# Mutations in a nanobody against a MarR family regulator

The nanobody covers a mostly helical surface of a MarR family transcriptional regulator from a Chloroflexota bacterium, where small and aromatic hydrophobic side chains lie among charged ones. All structures and binding effects described here are computed, and none is measured.

Target sequence: MPGQMYDPAIQRAVLEKLARWRQLPEGDLIGMLSPVERLRYRPEALDDLEWDGLIVARDAGDERVVSITEAGEAWLRQRGGIQSEGGGAA

Starting nanobody: QVQLQESGGGLVQAGGSLRLSCAASGSGGIINFVTWYRQAPGKQREWVATMNRRGMEFYASSVEGRFTLSRDNAKNTVYLQMNSLKPEDTAVYYCNLLYRKTEYWGQGTQVTVSS

The predicted pose of the binder on its target:
Amino acid sequence: MPGQMYDPAIQRAVLEKLARWRQLPEGDLIGMLSPVERLRYRPEALDDLEWDGLIVARDAGDERVVSITEAGEAWLRQRGGIQSEGGGAA
Amino acid sequence: QVQLQESGGGLVQAGGSLRLSCAASGSGGIINFVTWYRQAPGKQREWVATMNRRGMEFYASSVEGRFTLSRDNAKNTVYLQMNSLKPEDTAVYYCNLLYRKTEYWGQGTQVTVSS
């Protein structure tokens, strides 16, 4: 059962990019990771995020497009520790 | 093949409580990824809350602290407990089950909160 977050730091980085740009082709998303993040990146991170409902991956013709969900945004706001509007996450 | 049935809506005074139910039947029968939406007249459908497969709960800011998800696996049902209801919570509430990449929708249940 693919349901475990494999690398929380990479999953947070992915969600942060998608929260900023809403939706990205998968290749663009990977290209926006830092060099260290790319070394740690594994395809399973997206599978786990999708399984948890934090992203949606959609076939858009000849590429896959990844979007953040409302639950993914709430994850960042509520427990991700990311800087939010107003300077703190609750 | 999965069928969802919402229930529990009604008319309630501001400050009151209601519990909505979303019961799944049909093959599979596992209600483990449920999202509640609501739609007021003349407005776009609004996300309310999600319970994912791990049992993690996520809420819209407008309902956080007032609404609570729960699940009864024996009844294959997810509940939305709505406390401290406000007139702006008035809407048709829909449950959505995501099962094997297919979304299933219930028919909706009306919640009306009078001041």
């Amino acid at each position: 059962m693919p349901g475990q977050m494999y690398d929380p730091a990479i999953q947070r980085a992915v969600l942060e990019k998608l929260a900023r740009w809403r939706q990205l082709p998968e290749g663009d998303l990977i290209g926006m990771l830092s060099p260290v993040e790319r070394l740690r990146y594994r395809p399973e991170a997206l599978d786990d995020l999708e399984w948890d409902g934090l992203i949606v991956a959609r076939d858009a013709g000849d590429e896959r497009v990844v979007s953040i969900t409302e639950a993914g945004e709430a994850w960042l706001r509520q427990r991700g520790g990311i800087q939010s509007e107003g300077g703190g996450a609750a | 093949q999965v069928q969802l049935q919402e229930s529990g809506g009604g008319l309630v005074q501001a400050g009151g409580s209601l519990r909505l139910s979303c019961a799944a039947s049909g093959s599979g029968g596992i209600i483990n990824f449920v999202t509640w939406y609501r739609q007021a007249p003349g407005k776009q459908r609004e996300w309310v809350a999600t319970m994912n497969r791990r049992g993690m709960e996520f809420y819209a800011s407008s309902v956080e602290g007032r609404f609570t998800l729960s699940r009864d696996n024996a009844k294959n049902t997810v509940y939305l407990q709505m406390n401290s209801l406000k007139p702006e919570d008035t809407a048709v509430y829909y449950c959505n089950l995501l099962y094997r990449k297919t979304e299933y929708w219930g028919q909706g249940t009306q919640v009306t909160v009078s001041s």

Numbering is sequential along each chain rather than by an antibody scheme. Initially, binder Phe58 in CDR2 rests against target Leu54, Ala71, Ala74 and Trp75. Binder Asn52, Arg53 and Arg54 engage target Trp51 and Asp52, with Arg54 forming a salt bridge to the aspartate. Each step mutates the binder and is compared with the baseline, the best design up to that point.

## Step 1: Arg53Tyr and Phe58Trp

The Arg53Tyr/Phe58Trp variant's predicted affinity sinks far below the baseline. No reliable bound structure emerges. Tyrosine may be unable to replace Arg53's hydrogen bond to the target Trp51 backbone, or tryptophan may crowd the hydrophobic site that Phe58 occupies.

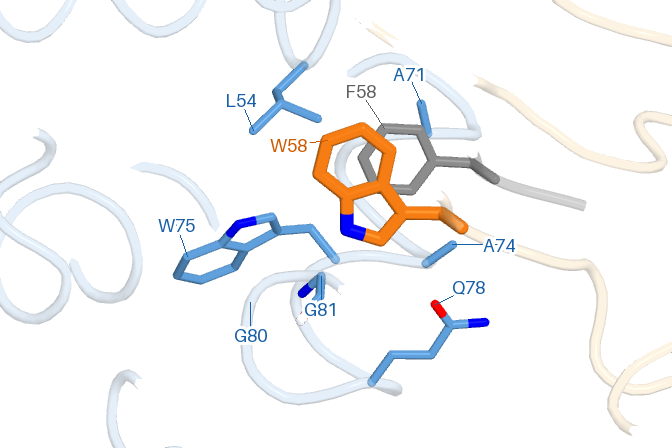
Phe58Trp near target Leu54, Ala71, Ala74 and Trp75, with the old side chain gray, the new one orange and target residues blue. Here and below, any dashes link polar atoms that lie close in one sampled model; the text follows the consensus of the predictions, so the two can differ.

## Step 2: Met56Trp and Glu57Leu

With Met56Trp and Glu57Leu, the binder is predicted to hold the target much more firmly. Both original CDR2 residues only graze the target. Trp56 now lies against target Trp75 and Gly81, while Leu57 contacts target Ile82 and Ser84 and hydrogen-bonds through its backbone to Gln78 and Ile82. Binder Gly55 also gains a backbone hydrogen bond with target Ser84.

The hydrophobic pair appears to secure the target's Gly81–Ser84 loop alongside CDR2. Both mutations enter the baseline.

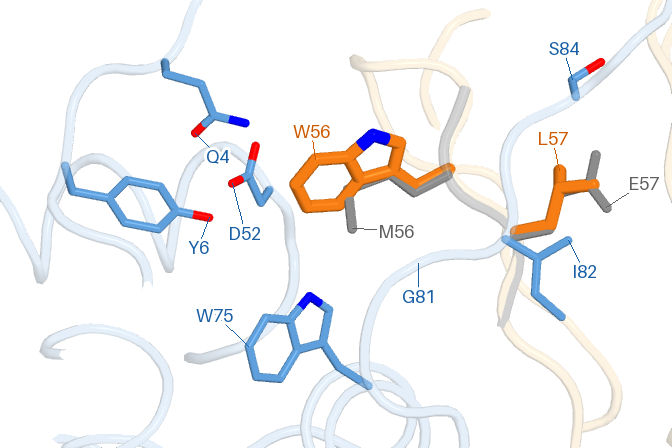
Met56Trp and Glu57Leu near target Trp75, Gly81, Ile82 and Ser84, with the old binder overlaid on the new pose.

## Step 3: Asn52Ser and Tyr59Trp

Introducing Asn52Ser and Tyr59Trp leaves predicted affinity about unchanged. In CDR2, the smaller Ser52 still hydrogen-bonds to target Asp52, and Trp59 keeps the tyrosine's backbone bonds to target Arg77 and Gln78. Binder Arg54 gains contacts with target Pro2 and Met5 without evident net benefit, and the baseline stands.

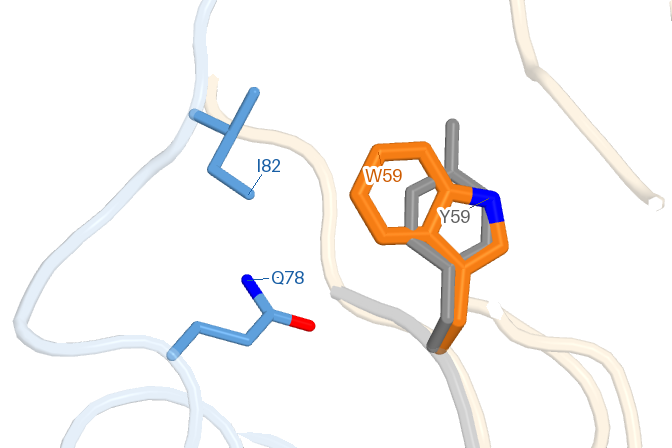
Tyr59Trp beside target Gln78 and Ile82.

## Step 4: Phe33Leu and Tyr59Trp

Carrying Phe33Leu and Tyr59Trp, the binder is expected to attach about as firmly as the baseline. In CDR1, leucine covers target Gly53 as phenylalanine does, suggesting that no ring is needed there. Trp59 retains the tyrosine's contacts. Neither mutation is adopted here.

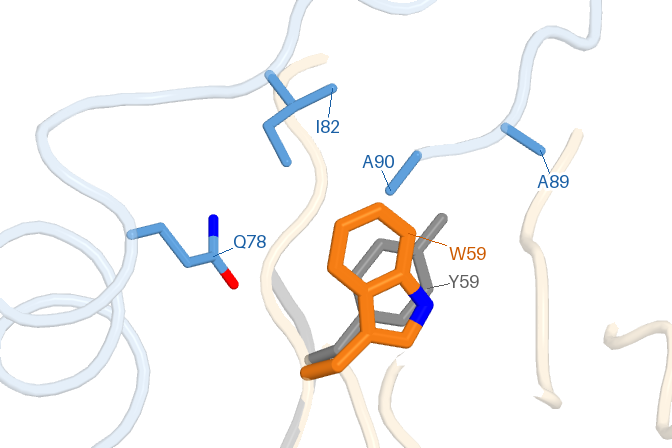
Tyr59Trp near target Gln78, Ile82, Ala89 and Ala90.

## Step 5: Asn52Lys and Tyr59Leu

Together, Asn52Lys and Tyr59Leu greatly decrease predicted affinity. The complex cannot be modelled with confidence. Although lysine complements target Asp52 in charge, it may be too long for the asparagine's place. Loss of the binder's aromatic ring beside target Ile82 could also contribute.

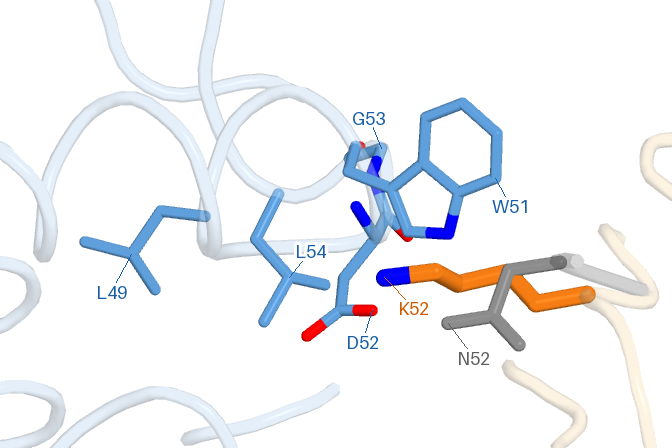
Asn52Lys near target Trp51, Asp52 and Gly53, with the variant overlaid on the earlier pose.

## Step 6: Gly55Ser and Trp56Met

With Gly55Ser and Trp56Met, the binder underperforms the baseline in predicted binding. Ser55 loses the glycine's backbone bond to target Ser84, Met56 only brushes target Trp75 and Arg79, and binder Leu57 releases target Ile82 and Ser84. Holding the loop may require glycine's backbone freedom, tryptophan's broad face, or both.

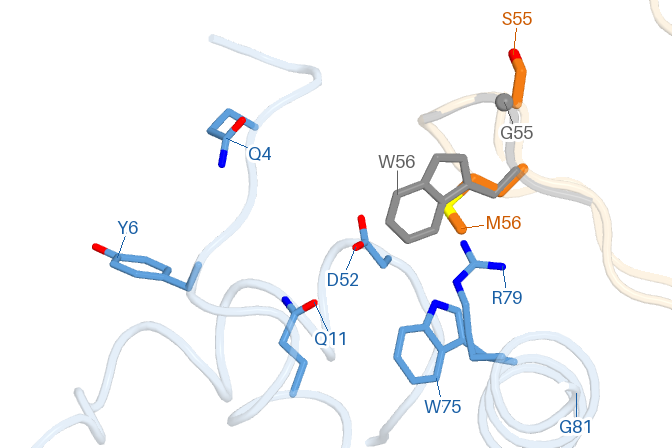
Gly55Ser and Trp56Met near target Trp75, Arg79 and Gly81.

## Step 7: Gly55Ser and Trp56Gln

The Gly55Ser/Trp56Gln variant's predicted affinity falls below the baseline. Polar Gln56 gives up target Trp75 and Gly81 for a marginal contact with Asp52, and the binder's backbone bonds to target Ile82 and Ser84 disappear again. Because this step and the previous one share Gly55Ser, neither isolates position 56.

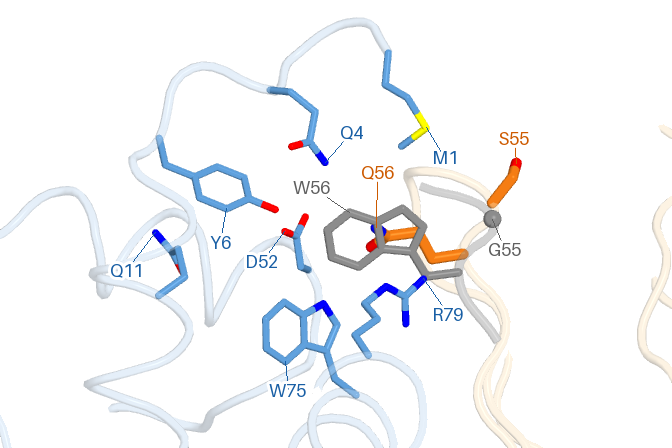
Gly55Ser and Trp56Gln near target Asp52, Trp75 and Arg79.

## Step 8: Tyr59Trp

With Tyr59Trp alone, the modelled binder holds the target about as firmly as before. Its bonds to target Arg77 and Gln78 come from the backbone, which may explain why either ring serves. Binder Leu57 loses its packing against target Ile82 at no evident cost. Tyr59 stays.

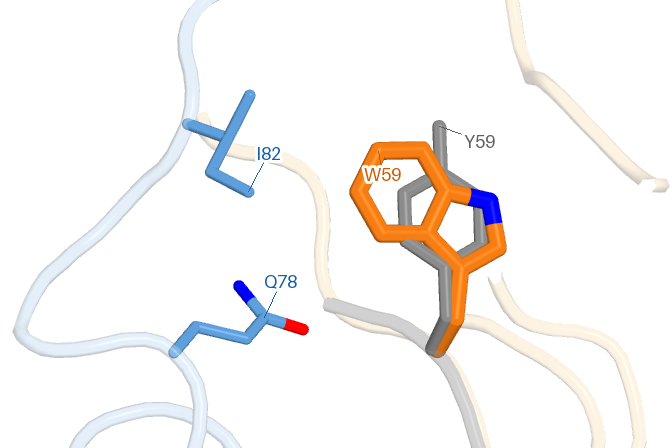
Tyr59Trp alongside target Gln78 and Ile82.

## Step 9: Ile30Arg and Leu57Glu

Introducing Ile30Arg and Leu57Glu decreases predicted affinity. Position 30 in CDR1 makes no stable target contact with either residue, so the return to glutamate is the likelier cause. Glu57 loses target Ile82 and Ser84, and binder Gly55, Trp56 and Phe58 also let go of the loop. Trp56 alone therefore seems unable to hold it.

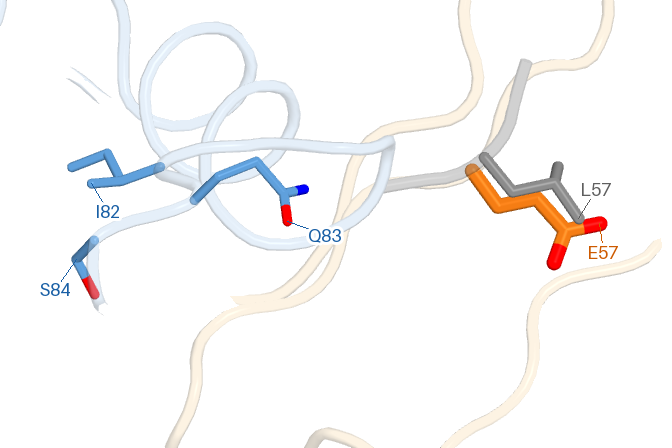
Leu57Glu near target Ile82, Gln83 and Ser84.

## Step 10: Trp56Glu and Leu57Glu

Carrying Trp56Glu and Leu57Glu, the binder is expected to attach far less firmly. No dependable placement is found. Carboxylates replace the hydrophobic side chains that meet target Trp75 and Ile82, probably making burial costly and perhaps repelling nearby target Asp52.

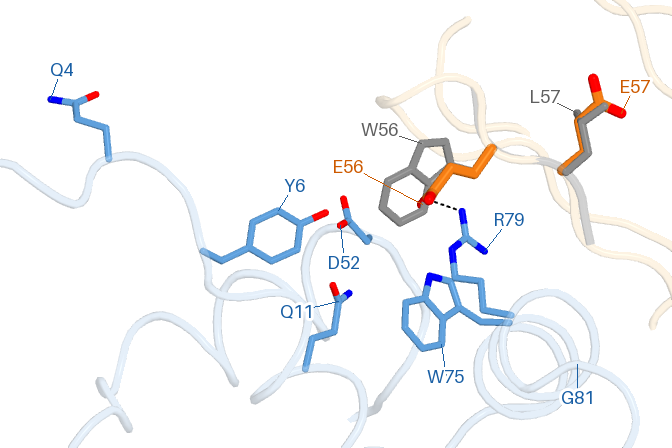
Trp56Glu and Leu57Glu near target Asp52, Trp75, Arg79 and Gly81.

## Step 11: Arg53His and Leu57Ile

The Arg53His and Leu57Ile changes together greatly decrease predicted affinity. His53 still touches target Trp51 but lacks the arginine's hydrogen bond to its backbone. Ile57 keeps the bond to target Gln78 yet loses Ile82 and Ser84. Isoleucine branches closer to the backbone than leucine, so shape may matter here as well as hydrophobicity.

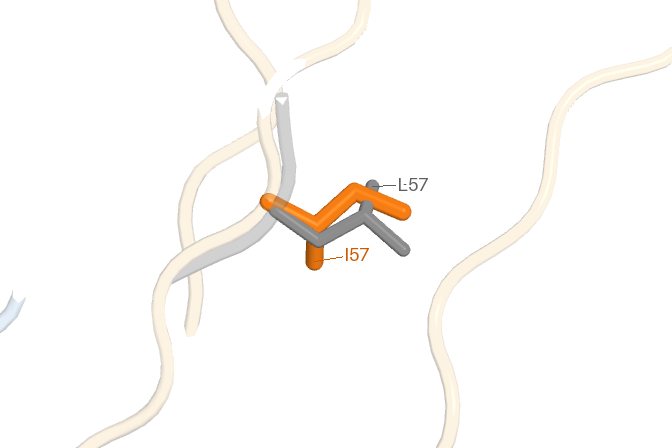
Leu57Ile, with the old binder overlaid on the new pose and no target residue close enough to draw.

## Step 12: Phe33Leu and Trp56Phe

With Phe33Leu and Trp56Phe, the binder greatly underperforms the baseline in predicted binding. Leu33 preserves contact with target Gly53, whereas Phe56 leaves target Trp75 and Gly81 and only skims Gly80. Since Phe33Leu is tolerated in step 4, the smaller ring at 56 is the probable cause.

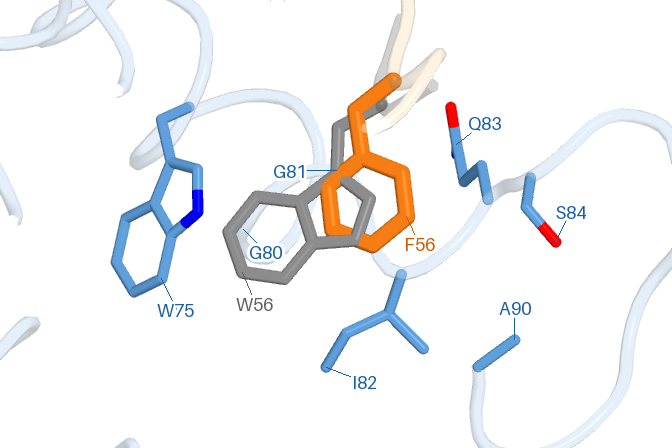
Trp56Phe near target Trp75, Gly80 and Gly81.

## Step 13: Phe33Leu and Asn52Ser

The Phe33Leu/Asn52Ser variant's predicted affinity rises above the baseline. Leu33 stays on target Gly53, and Ser52 hydrogen-bonds to target Asp52, whose backbone is the asparagine's partner. Binder Arg53 adds a backbone bond to that aspartate, while Arg54 reaches target Gly3 and Met5.

The smaller side chains may let CDR2 settle closer. Neither gives a predicted gain when paired with Tyr59Trp, so the credit goes to the combination, and both enter the baseline.

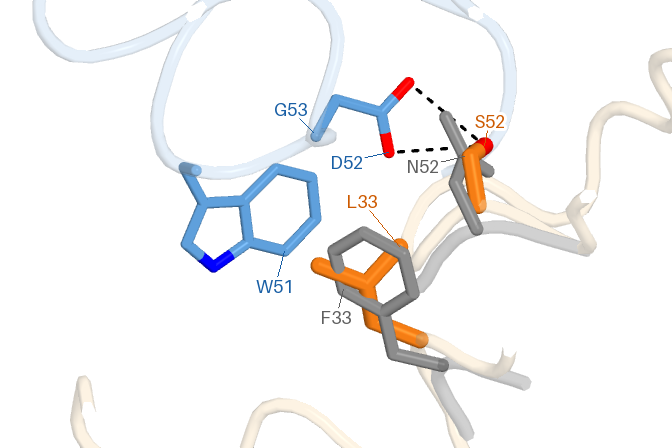
Phe33Leu and Asn52Ser beside target Trp51, Asp52 and Gly53.

## Step 14: Arg53Leu and Phe58Asp

With Arg53Leu and Phe58Asp, the binder is predicted to hold the target much less firmly. Its position becomes uncertain. Leucine's side chain cannot hydrogen-bond to target Trp51, and aspartate would put a charge against the hydrophobic surface of target Leu54, Ala71, Ala74 and Trp75. Either could account for the loss.

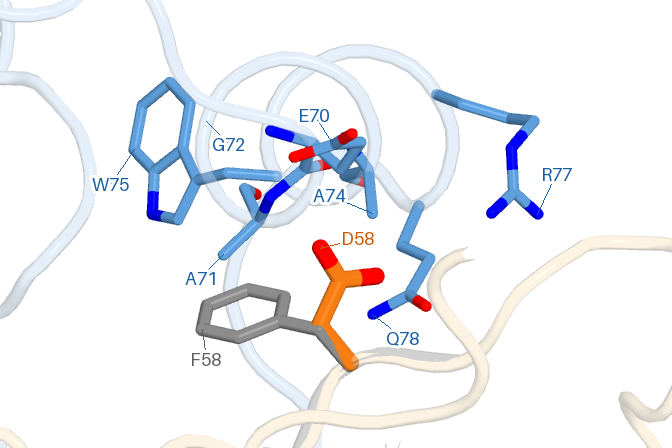
Phe58Asp near target Ala71, Ala74 and Trp75, with the variant overlaid on the earlier pose.

## Step 15: Thr102Val

Introducing Thr102Val leaves predicted affinity essentially unchanged. Neither side chain at this CDR3 position makes lasting contact with the target, so exchanging a hydroxyl for a methyl probably matters little. The baseline keeps Thr102.

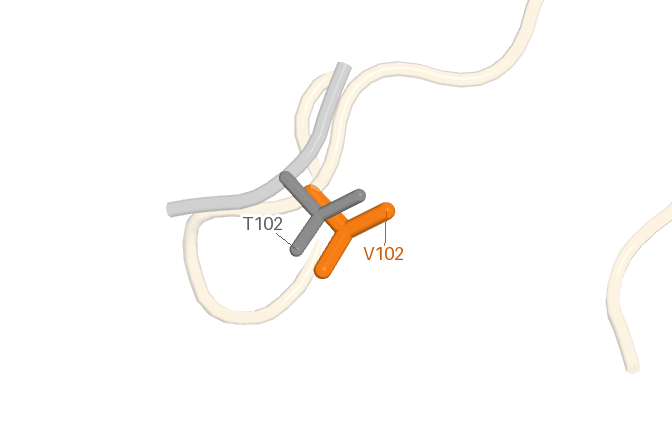
Thr102Val, with no target residue close enough to draw.

## Step 16: Met51Tyr and Arg53Met

Carrying Met51Tyr and Arg53Met, the binder is expected to attach less firmly. Tyr51 brings a previously unengaged CDR2 position into a hydrogen bond with target Ser84. However, Met53 touches target Trp51 without the arginine's hydrogen bonds, and binder Ser52 and Arg54 lose hydrogen bonds to target Asp52. Disruption of this polar network seems to outweigh the new contact.

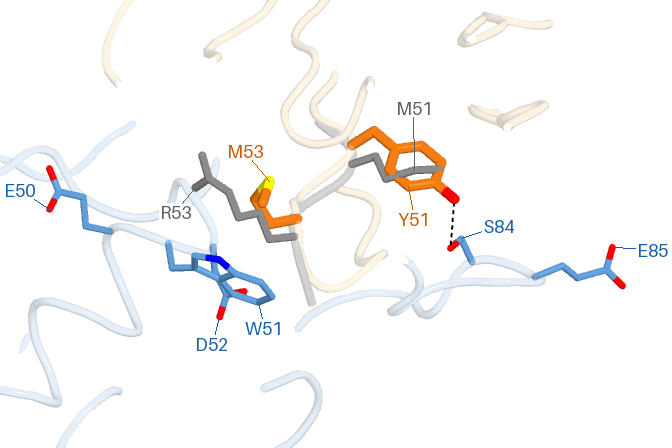
Met51Tyr and Arg53Met near target Trp51, Asp52 and Ser84.

## Step 17: Leu98Arg

The Leu98Arg change increases the binder's predicted affinity. In CDR3, leucine makes no stable target contact, whereas the longer arginine just reaches target Ile55 and Val56. Binder Trp56 gains contact with target Gln83, and Tyr59 loses its bond to target Gln78. These small shifts do not clearly explain the gain. Arg98 enters the baseline.

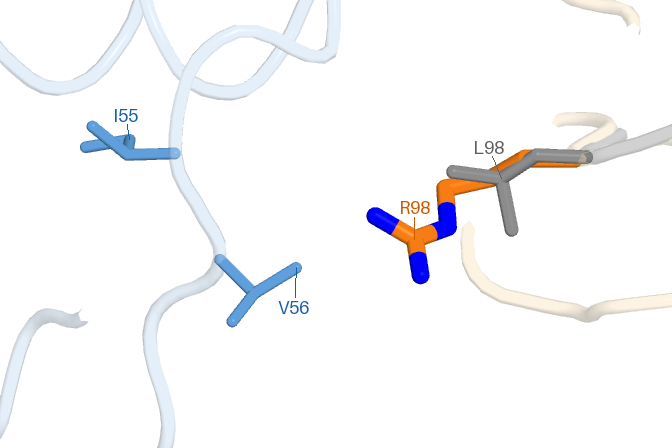
Leu98Arg near target Ile55 and Val56.

## Step 18: Leu57Ile and Phe58Tyr

With Leu57Ile and Phe58Tyr, the binder greatly underperforms the baseline in predicted binding. Ile57 still touches target Ser84 but loses the backbone bond to target Ile82, as in step 11. Tyr58 keeps the phenylalanine's partners, although its hydroxyl may be poorly accommodated. The contacts only partly explain so large a drop.

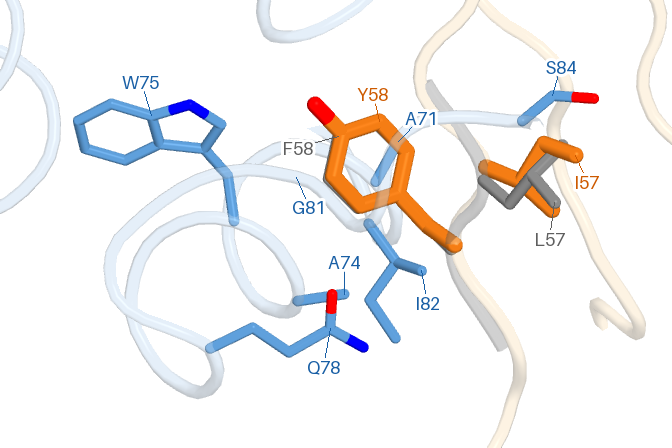
Leu57Ile and Phe58Tyr near target Ala71, Ala74, Trp75, Ile82 and Ser84.

## The resulting design

The best design is the step 17 variant, carrying Phe33Leu, Asn52Ser, Met56Trp, Glu57Leu and Leu98Arg. It is predicted to bind far better than the starting nanobody, and its interface is modelled with confidence.

Final sequence: QVQLQESGGGLVQAGGSLRLSCAASGSGGIINLVTWYRQAPGKQREWVATMSRRGWLFYASSVEGRFTLSRDNAKNTVYLQMNSLKPEDTAVYYCNLRYRKTEYWGQGTQVTVSS

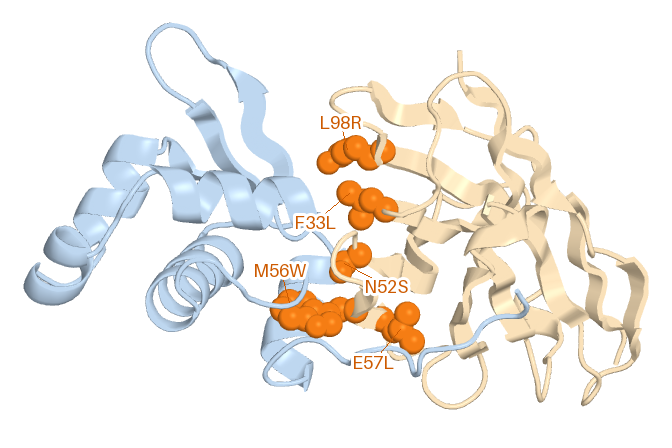
The final complex, with the target pale blue, the binder pale orange and side chains that differ from the start as orange spheres.

## What the predictions favor

CDR2 carries most of the interface. The predictions favor a hydrophobic run of binder Trp56, Leu57 and Phe58: tryptophan against target Trp75 and Gly81, leucine along Ile82 and Ser84, and phenylalanine over Leu54, Ala71 and Ala74. Binder Gly55 and Leu57 pair their backbones with the target loop.

Around target Trp51 and Asp52, the predictions favor hydrogen-bond donors. These are a small Ser52, accompanied by Leu33, and arginines at binder positions 53 and 54. The untested Arg54 forms salt bridges with target Asp48 and Asp52 in the final model. Arginine is also favored at binder position 98, for unclear reasons, while position 59 accepts tyrosine or tryptophan.

The predictions argue against acidic residues at binder positions 56–58, serine at 55, smaller side chains at 56, isoleucine at 57, lysine at 52, and replacing Arg53 or Phe58. All of these come from paired mutations, so their individual costs remain inferences.